The surface covered by this nanobody is a patchwork of strands, helices and loops on a ComF family protein from Limosilactobacillus, with aromatic side chains set among glutamines and charged residues. Every binding outcome here was computed from predicted structures, and nothing was measured.

Target sequence: MANCLLCNHSLTKKLTISEIIFPGPIREQVVCDDCFQKFNRYSDKDACQGCGRENDGNLCGDCRRWQQQYGWHLSHYPIFHYNQAMREFMQQYKFQGQYHLRAVFQQSLQKVINQMDYDFLVPIPVTNHTMRTRGFNQVTGLIENVQYTELIKHREKQKVAQSKKDRQSRLKTKQPFFLDKDINLRGRKVLLVDDIYTTGRTLYHAAELCYQNGCKRVQSLSLAR

Starting nanobody: EVKLVESGGGLVQPGGSLRLSCAASGGTFSYLEMGWYRQTPGKQRDLVADITIYGTPDYGDSVKGRFTISRDNTKNTVYLQMNSLKPEDTAVYYCARIFYTIVRPKTKIYYYWGQGTQVTVSS

The two are predicted to dock like this:
């Protein structure tokens, strides 16, 4: 018997009548229902056309500001709210480096990714510093069960620490990413994946890079927002 | 609501040139890809050329090397320079705006069409 990855209590899988009668693989459960119920999924209705936050279905104020800056806005799909349970998960997984926790959401991301239309699934990269200190890319861990392409690389130059007076200039930050030279984006469809959507800045930089290189369509997905 | 206004069509002799313009107004659609399509009577609209937001063009095989698409994002206008015109280029030319969105989780593609402008290539 496996234990819940989050609370460590025993997992007991109840078989459906269908699973008892018809031979087939039994779905492996890695998190108990009590723990998983604490994560709050976005509804499939009435969301901002840009960032996917729940609203009246119109472009929200933040995304209108992005559109004024770029001349376009993201088409983004967040899966879960960044509630307290998700914050605690990210503290353990991302900041405490508990890589085994990547399995908690792999099926959730796979189900969404499998319904989306793209040529390349592209994780947002981490810096070389993060790779040395944490030892993994948290995004690729969440999607390791799906075929993806590390099309986008992080530049080695580090962002200058920003003061509170630089808050307005964050929208003018230089491009932190570059493309792998071996892949042609002309006419292609890209799906970007990140762990958390906050302001959207990282995804806007990545999407701009893709569009500047001839990409036909860029959409994005995050575990949380 | 998006409005598209084509101009620059007309009658021209074989080997001549025309420049089509399409001015877009209204709406705040993201991922605006713009293009030109053409239609002869009894046929479906065929892609002539399209252009991405940052200016990457694509062309139909029959017009490569003769036609050039460009855009001016400050004027929301797309242009089609048509050189070395042939009688087979005679058609109604439509401007199109293309919008992509997520209707969770699926992608929806919307086309917004102009009214069309006639191009006639004959002696």
């Amino acid at each position: 018997m496996a234990n819940c990855l989050l609370c460590n209590h025993s997992l007991t899988k109840k078989l459906t009548i269908s699973e008892i009668i018809f031979p087939g693989p039994i779905r492996e459960q890695v998190v108990c229902d009590d723990c998983f119920q604490k994560f709050n999924r976005y509804s499939d209705k009435d969301a901002c056309q840009g960032c996917g936050r729940e609203n009246d279905g119109n472009l929200c104020g933040d995304c209108r500001r992005w559109q004024q800056q770029y001349g376009w806005h993201l088409s983004h799909y967040p899966i879960f709210h960044y509630n307290q349970a998700m914050r605690e998960f990210m503290q353990q997984y991302k900041f405490q480096g508990q890589y085994h926790l990547r399995a908690v959401f792999q099926q959730s991301l796979q189900k969404v990714i499998n319904q989306m239309d793209y040529d390349f699934l592209v994780p947002i990269p981490v810096t070389n510093h993060t790779m040395r200190t944490r030892g993994f890319n948290q995004v690729t861990g969440l999607i390791e069960n799906v075929q993806y392409t590390e099309l986008i690389k992080h530049r080695e130059k580090q962002k200058v620490a920003q003061s509170k007076k630089d808050r307005q200039s964050r929208l003018k930050t230089k491009q932190p990413f570059f493309l792998d030279k071996d892949i042609n984006l002309r006419g292609r469809k890209v799906l970007l994946v990140d762990d958390i959507y906050t302001t959207g800045r990282t995804l806007y930089h990545a999407a701009e890079l893709c569009y500047q290189n001839g990409c036909k369509r860029v959409q994005s997905l995050s575990l949380a927002r | 609501e998006v409005k598209l206004v084509e101009s620059g069509g007309g009658l021209v002799q074989p080997g001549g040139s025309l420049r089509l313009s399409c001015a877009a107004s209204g709406g705040t659609f993201s991922y605006l890809e713009m293009g030109w399509y053409r239609q002869t009577p009894g046929k479906q609209r065929d892609l002539v050329a399209d252009i991405t937001i940052y200016g990457t063009p694509d062309y139909g095989d029959s017009v490569k090397g003769r036609f050039t698409i460009s855009r001016d994002n400050t004027k929301n206008t797309v242009y089609l320079q048509m050189n070395s015109l042939k009688p087979e280029d005679t058609a109604v030319y439509y401007c199109a705006r293309i919008f992509y969105t997520i209707v969770r989780p699926k992608t929806k593609i919307y086309y917004y069409w102009g009214q069309g402008t006639q191009v006639t290539v004959s002696s």

In the starting model, the binder's CDR2 loop lay against target W72 and Y211, its CDR1 reached H73 and K216, and its CDR3 ran across the strands bearing Y77, R217 and Q219. Each round made one swap in the current lead, the best design up to that point.

Round one was S30G in CDR1, removing a serine side chain that rested against target H73. The modelled interaction got stronger, and the swap was kept. The glycine only brushed target Q67 and G71, so direct contacts do not explain the gain. Extra backbone freedom may have helped the loop settle.

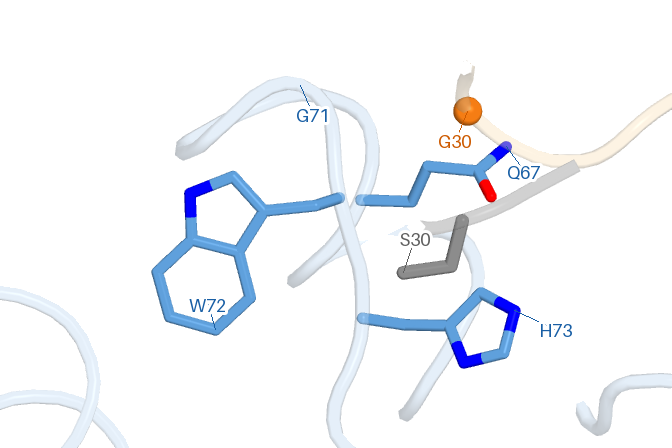
S30G near target Q67, G71, W72 and H73, with the old side chain in gray, the new residue in orange and the target in blue. The close-ups each come from a single predicted structure, whose polar contacts are dashed; some don't hold up in repeat predictions, and the text doesn't count them.

Round two tried Y54P in CDR2, where the tyrosine hydrogen-bonded to target W72 and lay against Y211 and Q212. Predicted binding was sharply reduced, and the swap was dropped. The binder could no longer be placed with confidence. Proline lacks the aromatic ring and hydroxyl and also constrains the backbone, so lost contacts, a distorted loop or both could be responsible.

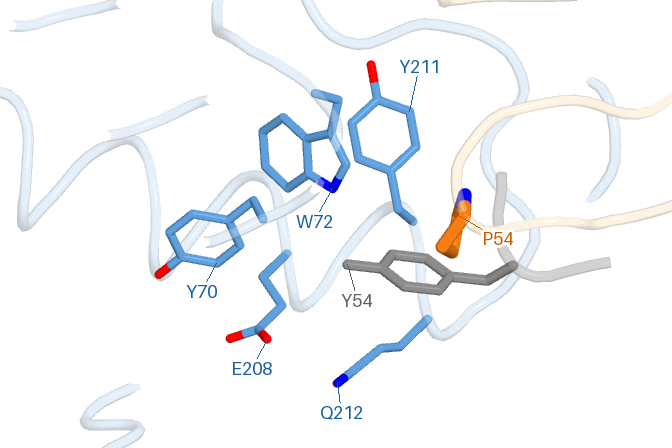
Y54P beside target W72, Y211 and Q212.

Next came L32Y, at a CDR1 leucine nestled against target W72 and Y211. This design scored below the current lead. The tyrosine merely grazed target Q67, although binder Y31 and Y54 gained packing against target G71 and W72, respectively. The larger ring probably could not fit where leucine had.

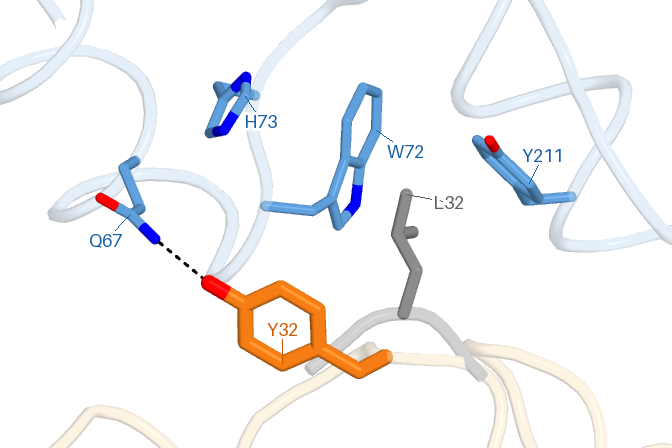
L32Y with target Q67, W72, H73 and Y211.

In round four, F99W enlarged a CDR3 ring that leaned on target Q49. Predicted binding was essentially unchanged, so phenylalanine stayed. Tryptophan touched the same glutamine, while binder T101 gained a hydrogen bond to it and binder T107 met target R217. These additions apparently brought no net benefit.

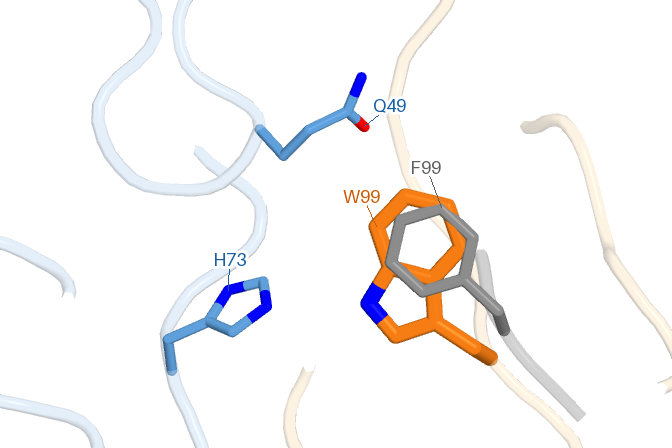
F99W next to target Q49 and H73.

Round five, P105G, replaced a CDR3 proline that sat against target Y77 and Q115. The modelled interface improved, making this the current lead. The glycine backbone hydrogen-bonded to target Q115, as did the backbone of binder R104, and binder K106 settled against the same residue. Binder T101 gained a backbone hydrogen bond to target Q219, while R104 let go of target S43, G52 and Y77. A more flexible loop seems to have traded its old contacts for more useful backbone bonds.

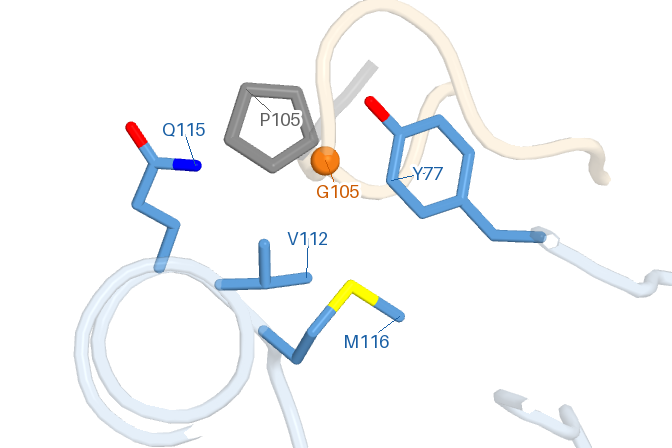
P105G among target Y77, V112, Q115 and M116.

T107R followed, at a CDR3 threonine that both touched and hydrogen-bonded to target Q219. The swap was predicted to weaken binding greatly and was discarded. No reliable binding arrangement emerged to inspect. Arginine was plausibly too long to reproduce the close fit of threonine, and its charge may have been unwelcome near target R217.

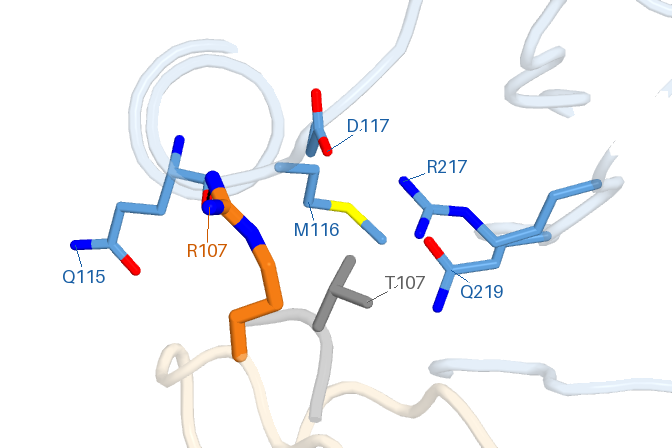
T107R with target Q115, D117, R217 and Q219.

Round seven made I109W in CDR3, where isoleucine only skimmed target R217. The modelled interaction got weaker, and isoleucine was retained. Tryptophan did lie against target D117 and R217, but binder R104 lost its backbone hydrogen bond to target Q115. Making room for the ring may have pulled the loop out of position.

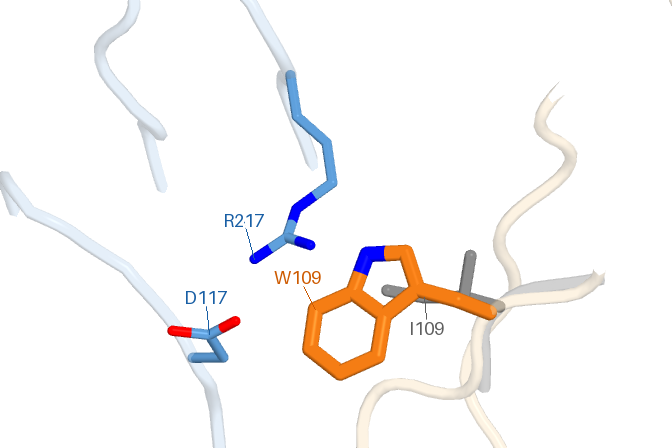
I109W beside target D117 and R217.

In round eight, G105D put an aspartate in place of the glycine whose backbone bonded to target Q115. The result scored below the current lead, so glycine stayed. Aspartate formed a salt bridge with target R41, hydrogen-bonded to Y77 and touched V112 and Q115. Meanwhile, binder R104 lost its backbone bond to target Q115, and binder I102 and T107 lost packing against target H76 and Q219, respectively. Attractive local chemistry seems to have cost too much along the rest of the loop.

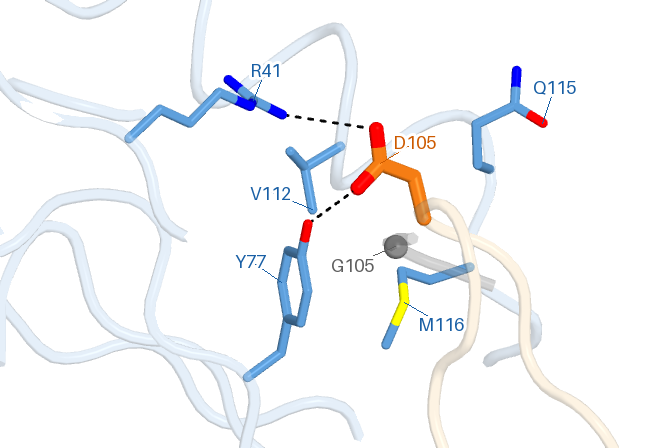
G105D among target R41, Y77, V112 and Q115.

Round nine brought Y100W, at a CDR3 tyrosine resting on target R217. Predicted binding was improved, and the swap joined S30G and P105G in the current lead. Tryptophan kept that contact and also reached target Y211 and Q219, although binder F29 slipped away from target Q49. The broader ring likely helped by spanning the target's helix and neighbouring strand.

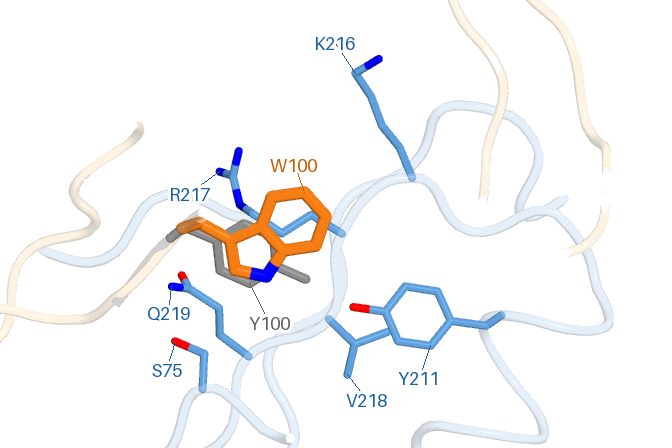
Y100W with target Y211, R217 and Q219.

Round ten tested F99Q, at the CDR3 phenylalanine that now touched both Q49 and H73 on the target. The design scored about level with the current lead and was not adopted. Glutamine hydrogen-bonded to target Q49, which may have offset the lost ring packing.

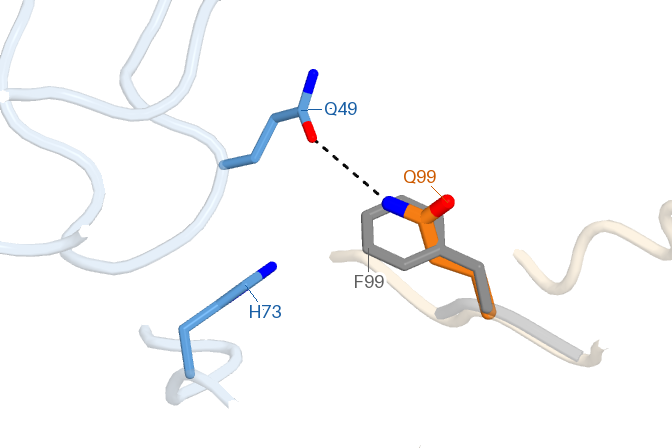
F99Q near target Q49 and H73.

Then F29L exchanged a CDR1 phenylalanine, which lay against target H73, for leucine. The modelled interaction held about steady, and the current lead stood. Leucine made only glancing contact with target Q49, Q67 and H73, suggesting that the ring had contributed little.

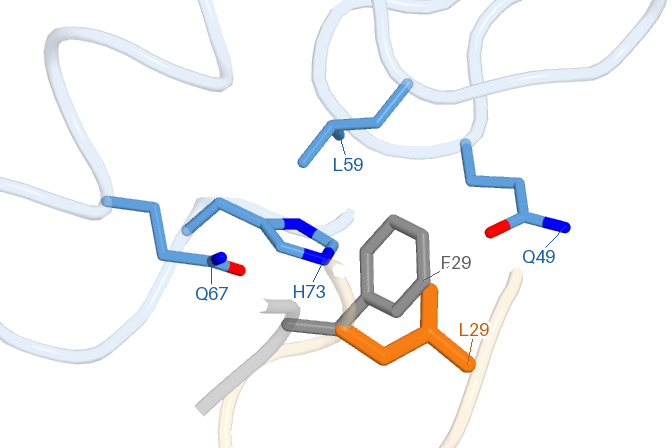
F29L beside target Q49, L59, Q67 and H73.

Round twelve, I109P, returned to the CDR3 isoleucine at the fringe of target R217. The modelled interface deteriorated badly, and the swap was rejected. Proline had no lasting contact with the target. Binder W100 lost its packing against target Y211 and Q219, and binder R104 its backbone bond to target Q115. A new backbone bond from W100 to target S75 and packing of binder Y54 against target W72 did not compensate. Proline probably reshaped CDR3, disturbing residues well beyond its own position.

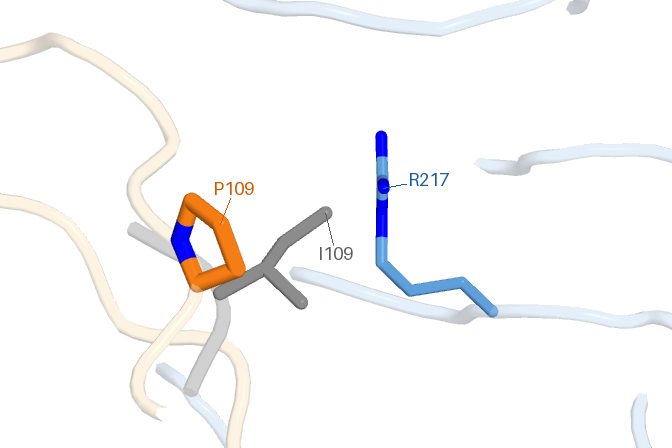
I109P next to target R217.

In round thirteen, G105P restored the original proline in place of the glycine bonded to target Q115. This was predicted to weaken binding, and glycine remained. Proline rested against Q115, while binder R104 went back to target S43 and G52 and also touched Y42. The backbone bonds from binder T101 to target Q219 and from R104 to target Q115 disappeared, as did the packing of binder I102 against Q219. This near mirror image of round five supports the idea that glycine lets the loop form those bonds.

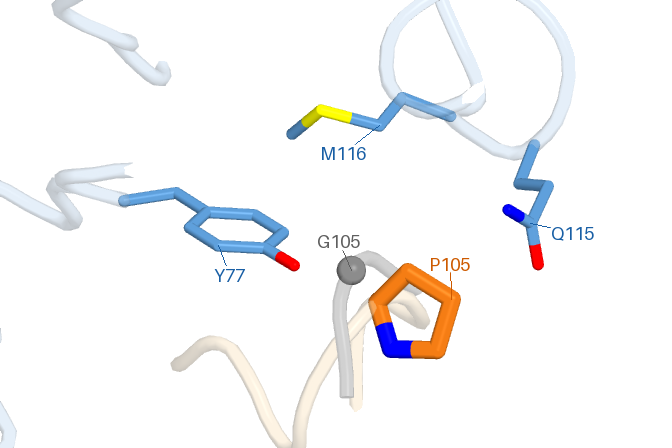
G105P with target Y77, Q115 and M116.

Round fourteen was F29D, placing a charge where the CDR1 ring met target H73. Predicted binding barely moved, and phenylalanine was kept. The aspartate made a backbone hydrogen bond to target Q67. With leucine and aspartate both tolerated, this position appeared to ask little of its side chain.

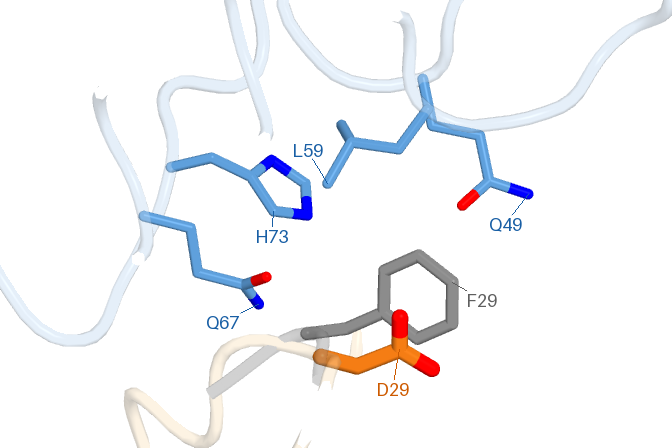
F29D near target Q49, L59, Q67 and H73.

The best design overall carried S30G, P105G and Y100W. It scored far above the starting nanobody, and its interface was predicted with confidence.

Final sequence: EVKLVESGGGLVQPGGSLRLSCAASGGTFGYLEMGWYRQTPGKQRDLVADITIYGTPDYGDSVKGRFTISRDNTKNTVYLQMNSLKPEDTAVYYCARIFWTIVRGKTKIYYYWGQGTQVTVSS

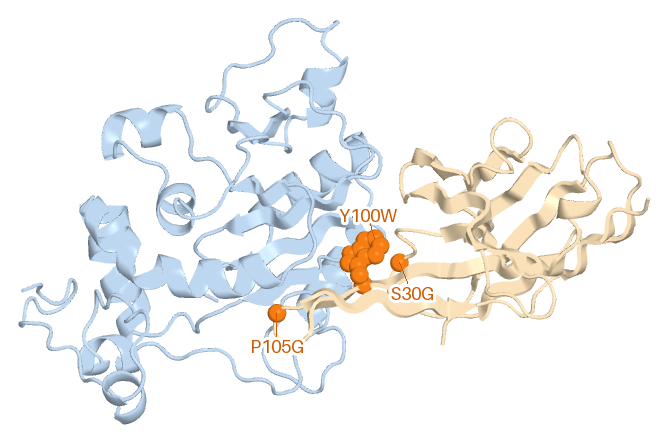
The final complex, with the target in pale blue, the binder in pale orange and the S30G, P105G and Y100W positions as orange spheres.

On this target, the predictions favored a binder that covers W72 and Y211 with aliphatic side chains, as binder L32 and I53 did, alongside a hydrogen-bonding aromatic at binder position 54. Binder E33 and D50 supplied acidic partners for target K216, although they, like I53, were never varied. In CDR3, the preferences were a broad ring at 100 to span target Y211, R217 and Q219, a small polar side chain at 107 for target Q219, and glycine at 105, which appeared to let the backbone bond to target Q115. Glycine was also preferred to serine at binder position 30, while positions 29 and 99 tolerated quite different chemistry.

The predictions argued against proline at binder positions 54, 105 and 109, larger rings at 32 and 109, arginine at 107 and aspartate at 105. Above all, they favored keeping the CDR3 backbone bonded to target Q115, since every swap that broke its link with binder R104 scored lower, whatever new contacts it made.